Substitutions in a minibinder designed against YjbR

The target was the YjbR protein, with the sequence: MSEPADVPPEILGRLRAICRGLPETYEEPAWIGVRWRVRSRTVAHVYVPDLERNPAYARHAVGGEAPTVITFRVPAADLLGLTAAGFPYLRAPWGANVAAAVLGEHTDWDEIAELLTDSYGEQAPKFLAARVTPGGAPRPAV

The starting minibinder had the sequence: GEEERKAKVAYIKGKKAAAQKRLPILQALYAQAKGRDEKLAEELKSQVHDTEDAIFDYAQDIYALQN

The predicted pose of the binder on its target:
Amino acid sequence: MSEPADVPPEILGRLRAICRGLPETYEEPAWIGVRWRVRSRTVAHVYVPDLERNPAYARHAVGGEAPTVITFRVPAADLLGLTAAGFPYLRAPWGANVAAAVLGEHTDWDEIAELLTDSYGEQAPKFLAARVTPGGAPRPAV
Amino acid sequence: GEEERKAKVAYIKGKKAAAQKRLPILQALYAQAKGRDEKLAEELKSQVHDTEDAIFDYAQDIYALQN
């Protein structure tokens, strides 16, 4: 079986810059893609789905390439509002407080930074979360 | 290959099932400690959160690996 596709370097660079601002967040490899975690909890997980194995993602391909997808934590009450606009946001089918976004040239990186900071606020111990998430807020208005 | 992927999926499914079994036990212990032993309740709430989050990671890995 072939190896999973690598996350595009420019996307990975953007995500690393965002996560560098999140205290005690560390990067680790996953079975597919890369996770950023604080303590024992995942803030974000970026990967490129194998379209042969996961053909449902084919409808989200951009430019004929398999999409790069990030998942992150969102309070369950906020999921409907985040996904209501549709692309690039999706529900993750495996969890009540997990959202997904397709990343690419369309990506609003300020919005992604806000969402990952909010995910960090959900996952980090309170004293760490207090240092970066003033308000620990609902999804941003756009 | 394919047999390695299937073995990994089976392994992760086992880890997820174990976490799912632990979760209600931790929730019950939290409910018992809440309002009685604040230090223990806070520690148990953290363990509930860790366990819930691990279940999400296992579920994502299973989904990505098996479709």
């Amino acid at each position: 079986m072939s190896e999973p596709a690598d996350v595009p370097p420019e996307i990975l660079g953007r995500l690393r810059a965002i996560c560098r601002g999140l205290p005690e967040t560390y990067e680790e490899p996953a079975w597919i893609g890369v996770r950023w975690r604080v303590r024992s909890r995942t803030v974000a997980h970026v990967y490129v789905p194998d379209l042969e194995r996961n053909p449902a993602y084919a409808r989200h391909a951009v430019g004929g390439e398999a999409p790069t997808v990030i998942t992150f934590r969102v309070p369950a009450a906020d999921l409907l509002g985040l996904t209501a606009a549709g692309f690039p946001y999706l529900r993750a089918p495996w969890g009540a407080n997990v959202a997904a976004a397709v990343l690419g040239e369309h990506t609003d990186w300020d919005e992604i930074a806000e969402l990952l900071t909010d995910s960090y606020g959900e996952q980090a111990p309170k004293f760490l979360a207090a240092r970066v998430t003033p308000g620990g807020a609902p999804r941003p208005a756009v | 290959g394919e047999e390695e992927r299937k073995a990994k999926v089976a392994y992760i499914k086992g880890k997820k099932a174990a976490a799912q079994k632990r979760l209600p036990i931790l929730q019950a212990l939290y409910a018992q400690a809440k309002g009685r032993d604040e230090k223990l309740a806070e520690e148990l709430k953290s363990q509930v959160h860790d366990t819930e989050d691990a279940i999400f990671d296992y579920a994502q890995d299973i989904y990505a690996l098996q479709n």

All structures and effects on binding were computed, and none was measured experimentally.

D53Y on the binder sharply lowered predicted binding relative to the starting design, which served as the baseline. In binder helix 2, D53 had formed a salt bridge with target R73, hydrogen-bonded to target Q123 and the T42 backbone, and rested against target R41. The mutant could not be placed reliably on the target, probably because a bulky, neutral tyrosine could not replace a compact carboxylate at this polar site.

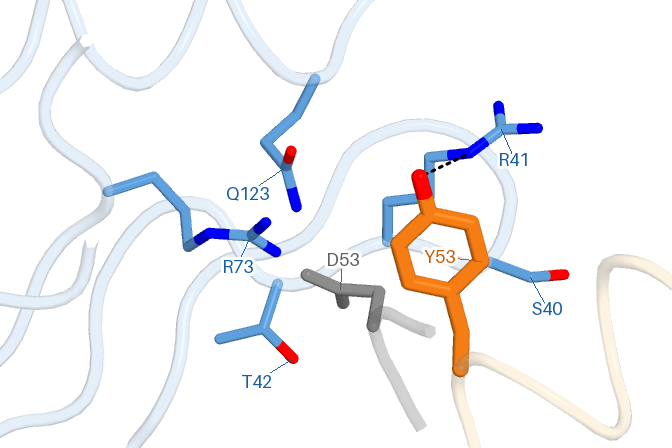
Binder substitution D53Y, with the old side chain in gray, the new one in orange, and target S40, R41, T42, R73 and Q123 in blue. Here and below, any dashes link polar atoms that lie close in one sampled model; the text goes by what most predictions agree on, which may be fewer bonds.

Compared with the baseline, the R5D+D50S mutant was predicted to bind much more weakly. Binder R5, in helix 1, had lain against target R53 despite their like charges, while D50, in helix 2, had formed a salt bridge with target R41. No dependable model of the complex emerged. Loss of the salt bridge was a plausible cause, but the substitutions were not tested separately.

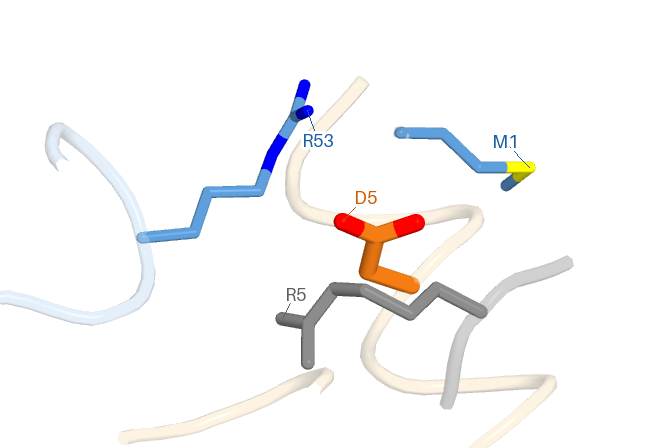
Binder substitution R5D, shown with target M1 and R53.

The effect of S46F was to reduce modelled binding greatly. S46, in binder helix 2, had hydrogen-bonded to target R41 through both backbone and side chain. Phenylalanine lacks the hydroxyl and may have crowded the arginine, although the mutant's binding mode was too uncertain to show this.

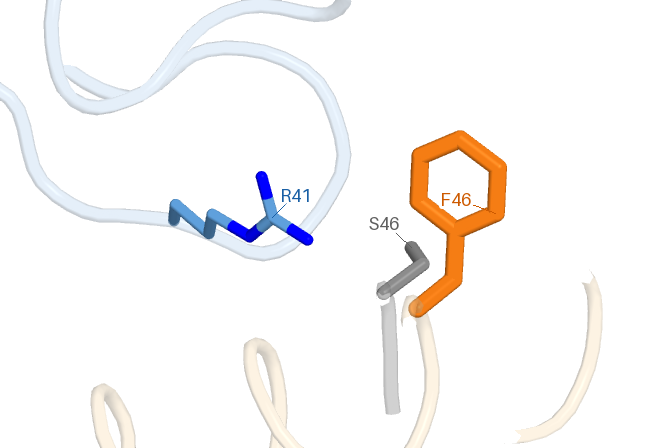
Binder substitution S46F, shown with target R41.

Our calculations indicated that D57Q+L65Q strongly disfavored complex formation. In binder helix 2, D57 had formed salt bridges with target R35 and R73 and a hydrogen bond with T42, while L65 had packed against target W31 and I32. The mutant had no well-defined bound arrangement. Either the lost charge or the lost hydrophobic surface could have been responsible.

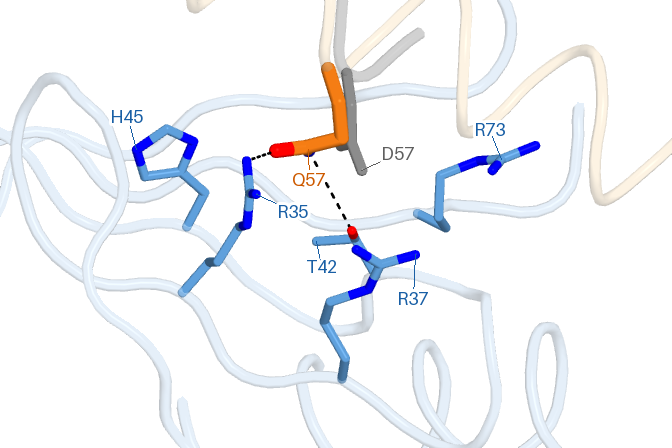
Binder substitution D57Q, shown with target R35, R37, T42, H45 and R73.

Against the baseline, the D53T mutant was expected to be a far weaker binder, and its position on the target was unresolved. Threonine is small and can form hydrogen bonds, but it cannot reproduce the salt bridge to target R73. Together with D53Y, this suggested that the site needed the carboxylate, and that excess bulk was not the whole problem.

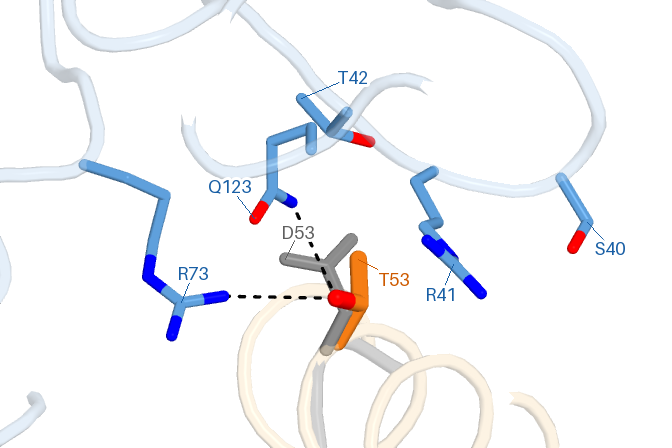
Binder substitution D53T, shown with target S40, R41, T42, R73 and Q123.

D50E on the binder brought predicted binding far below the baseline. Glutamate kept the charge that had paired with target R41 and added only a methylene group, yet no reliable complex was obtained. The salt bridge may therefore have depended on the shorter reach of aspartate.

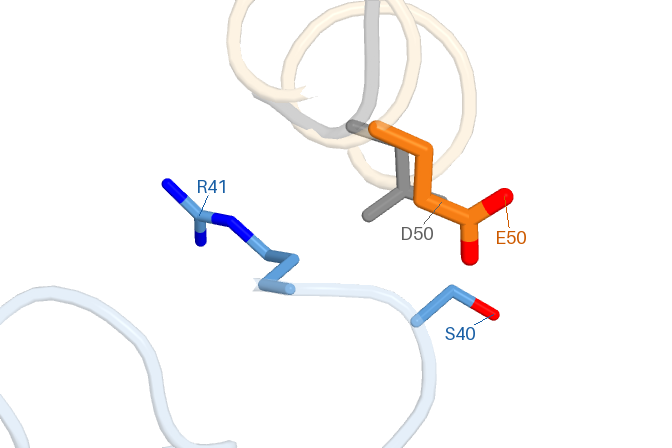
Binder substitution D50E, shown with target S40 and R41.

Compared with the baseline, the Q66G mutant was predicted to bind more tightly. In the binder's C-terminal loop, glutamine and glycine alike only grazed target R53 and N54. Binder L65 lost its packing against target W31, and binder N67 lost its packing against target R53 and its hydrogen bond to that residue's backbone. These losses did not explain the gain, though glycine may have eased the conformation at the end of the helix. Q66G was carried forward in the new baseline.

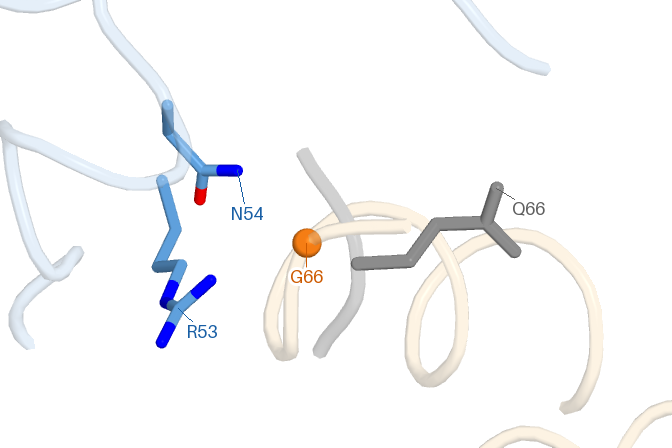
Binder substitution Q66G, shown with target R53 and N54.

The effect of L65V was to reduce modelled binding. Binder L65 had contacted target I32, whereas valine contacted both W31 and I32, and the backbone of binder A64 gained a hydrogen bond to target N54. However, binder Y11 and D61 no longer lay against target W31. The shorter, β-branched valine, which suits helices less well, may have shifted the packing around this tryptophan. Leucine was retained.

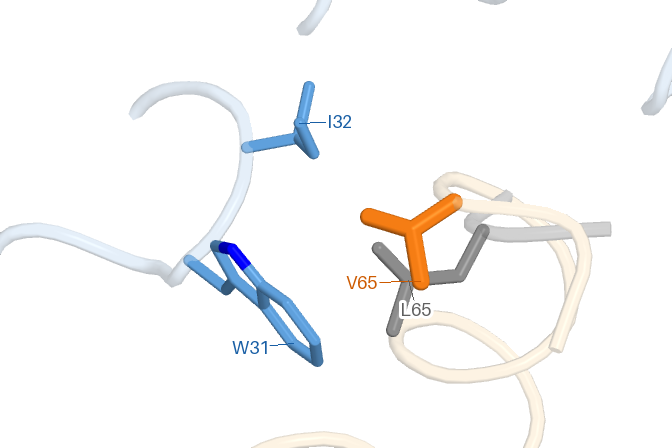
Binder substitution L65V, shown with target W31 and I32.

Our calculations indicated that I12V+A64L favored complex formation. In binder helix 1, V12 preserved the contact that isoleucine had made with target W31. In helix 2, A64 had packed against target Y47, while L64 reached I32 as well, and binder L65 regained its contact with target W31. Fuller coverage of this hydrophobic patch was a likely explanation, although neither substitution could be credited alone. Both entered the baseline.

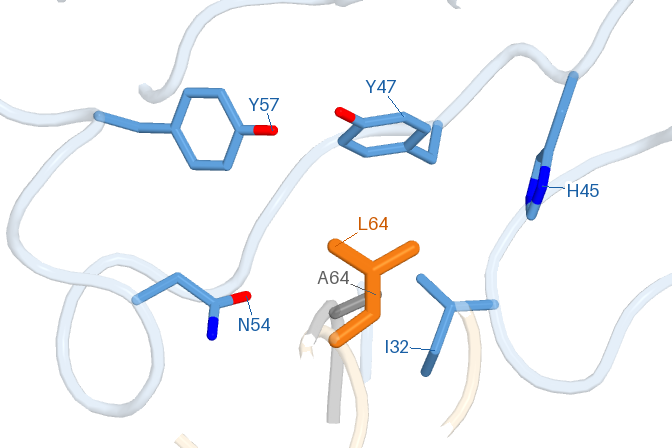
Binder substitution A64L, shown with target I32, H45, Y47, N54 and Y57.

Against this baseline, the R5I+S46P mutant was expected to be about as good a binder. I5 still lay against target R53, without the like-charge pairing. P46 kept the backbone hydrogen bond to target R41 but lost the one made by the serine hydroxyl. The effects may each have been small or may have cancelled, and neither substitution was kept.

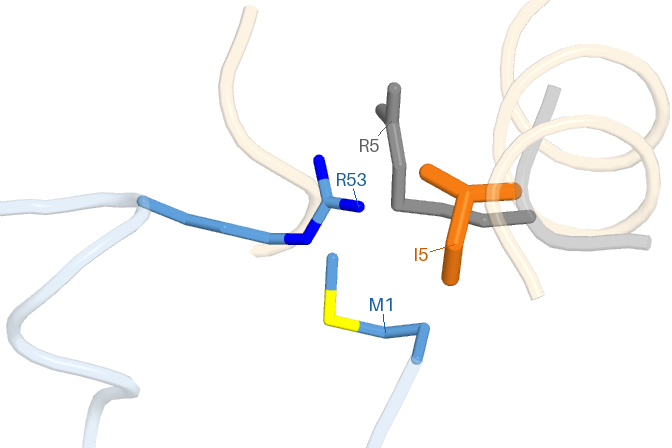
Binder substitution R5I, shown with target M1 and R53.

Y11L on the binder left predicted binding roughly level with the baseline. Y11, in helix 1, had packed against target W31, which the leucine scarcely reached. This aromatic contact appeared dispensable, perhaps because other binder residues also surrounded the tryptophan. The baseline was unchanged.

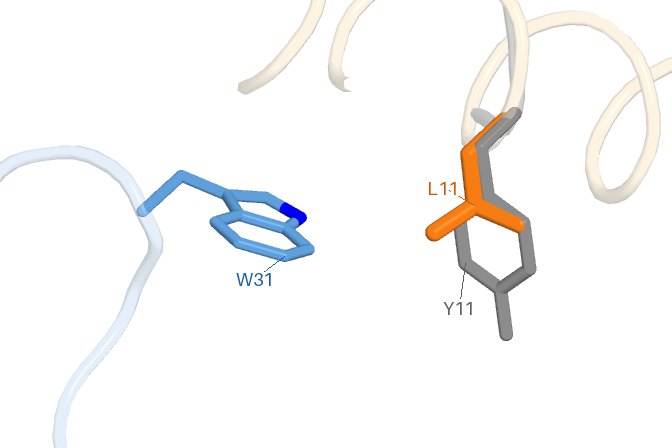
Binder substitution Y11L, shown with target W31.

The H49E mutant and the baseline were predicted to bind about equally. H49, in binder helix 2, had hydrogen-bonded to target R41 and Q123. Glutamate replaced these bonds with a salt bridge to R41 and, like histidine, packed against that arginine. One kind of polar interaction apparently compensated for the other, and H49 was retained.

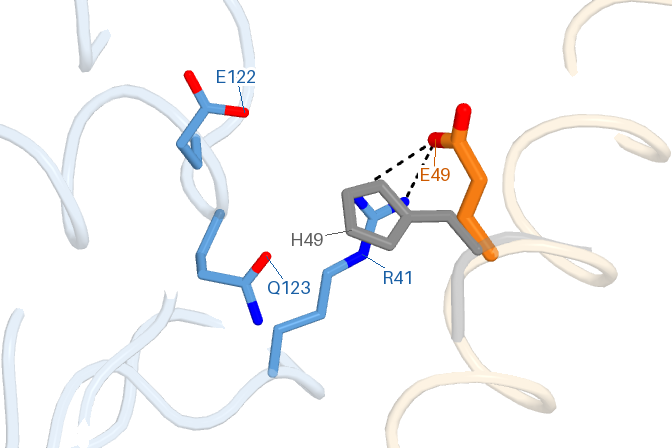
Binder substitution H49E, shown with target R41, E122 and Q123.

The effect of F56T was to strengthen modelled binding. F56, in binder helix 2, had pressed against target R73, W94 and V98, whereas threonine made only marginal contact with these residues and N97. Binder A59 lost its contact with target W94, while binder Q60 gained a hydrogen bond to it. Removing the large ring may have let the nearby polar groups settle more favorably, outweighing the lost packing. F56T joined the baseline.

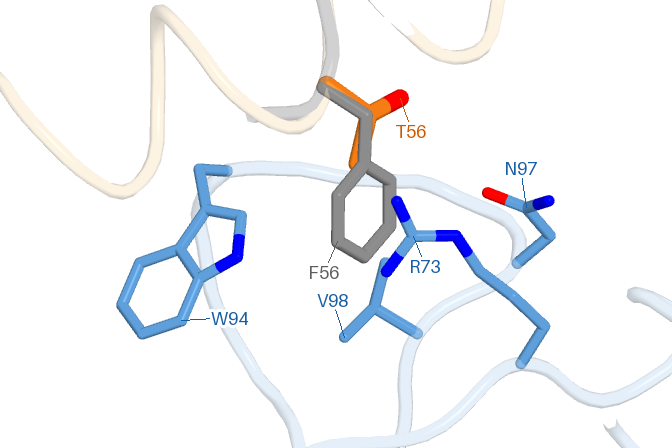
Binder substitution F56T, shown with target R73, W94, N97 and V98.

Our calculations indicated that G1S+D61P disfavored complex formation. At the binder's N terminus, G1 had only brushed target M1, and serine made no persistent contact. In helix 2, P61 kept the packing against target W31 but lost the aspartate's salt bridge to R35. Elsewhere, binder Q60 lost its packing against target T71 and its hydrogen bond to W94, and binder L65 parted from target W31. New contacts from binder D50, D57 and L64 to target S40, R37 and W94, respectively, evidently did not compensate. The lost charge and helix distortion by proline were plausible causes, though D61P was not tested alone. Neither substitution was kept.

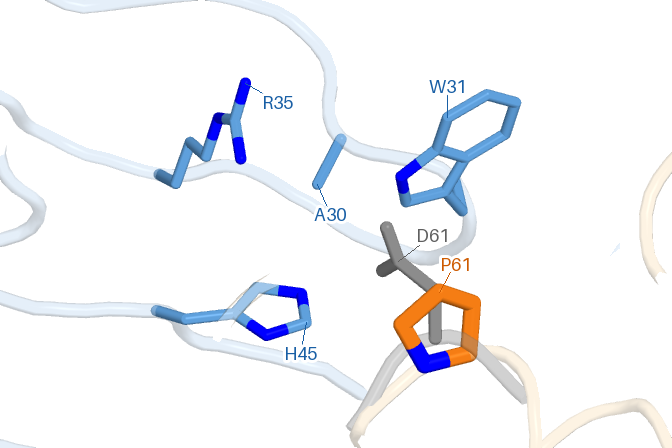
Binder substitution D61P, shown with target A30, W31, R35 and H45.

Against the baseline, the D50Q+D53Y mutant was expected to be a much weaker binder. Both new side chains lay against target R41, and Q50 hydrogen-bonded to it, but the salt bridges to target R41 and R73 were gone, as were the hydrogen bonds from binder D53 to target T42 and Q123. Binder S46 and H49 also lost their hydrogen bonds to R41, although binder D57 gained a salt bridge to target R37. In line with the earlier mutants at these positions, the aspartates appeared to organize a wider polar network, and both were retained.

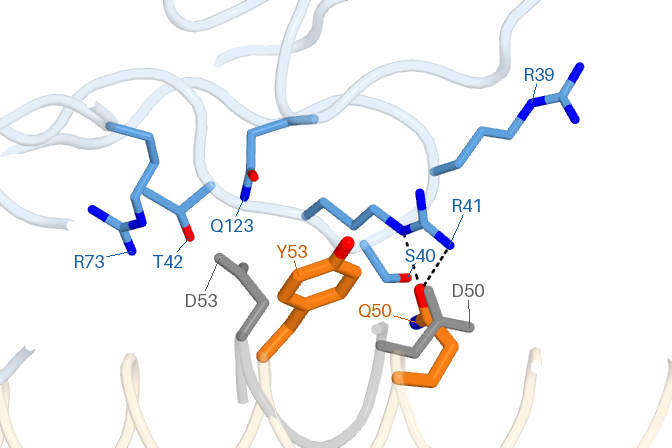
Binder substitutions D50Q+D53Y, shown with target R39, S40, R41, T42, R73 and Q123.

R5Q on the binder left predicted binding essentially unchanged. Glutamine stayed against target R53 and removed the like-charge pairing, but the salt bridge from binder E2 to that arginine was lost. These changes may have offset each other, and the substitution was not carried forward.

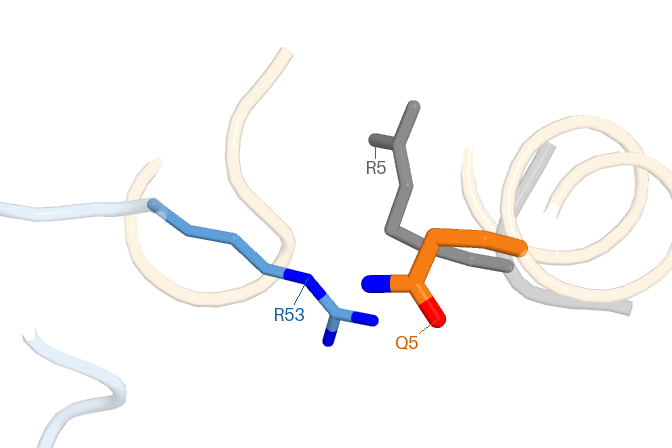
Binder substitution R5Q, shown with target R53.

The best design overall carried I12V+F56T+A64L+Q66G and was predicted to bind far better than the starting design, with a confidently modelled interface. Its sequence was: GEEERKAKVAYVKGKKAAAQKRLPILQALYAQAKGRDEKLAEELKSQVHDTEDAITDYAQDIYLLGN

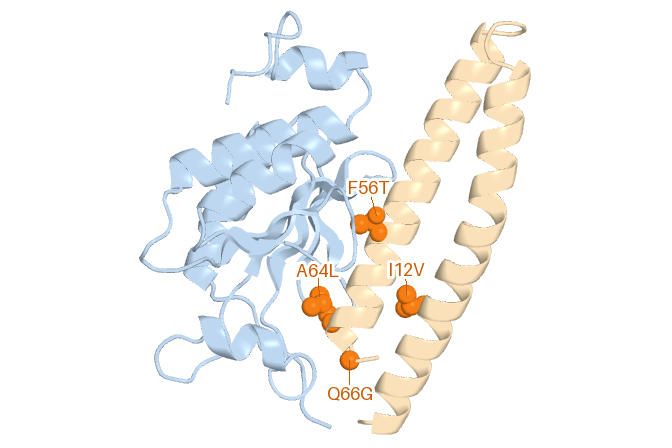
The whole final complex, with the target in pale blue, the binder in pale orange, and the side chains that differ from the starting design as orange spheres.

Taken together, the predictions favored a binder whose second helix presented short acidic side chains to the target's arginines: D50 to R41, D53 to R73, D57 to R35 and R73, and D61 to R35. The evidence was strongest for binder D50, where even glutamate was poorly tolerated, and for D53. Binder D57 and D61 were changed only alongside other residues. Binder Q60, hydrogen-bonded to target H45, T71 and W94, and binder Y63, set against target N54, P93 and W94, also formed part of the interface but were never varied.

At the target's hydrophobic patch of W31, I32 and Y47, the favored design had leucines at binder positions 64 and 65, with valine at 12. The predictions also preferred the smaller threonine to phenylalanine at 56, and glycine to glutamine at 66, while binder positions 5, 11 and 49 accepted some change without benefit. They argued against removing the interface aspartates, placing an aromatic ring at binder position 46 or 53, or shortening L65 to valine, and, less certainly, against proline at 61.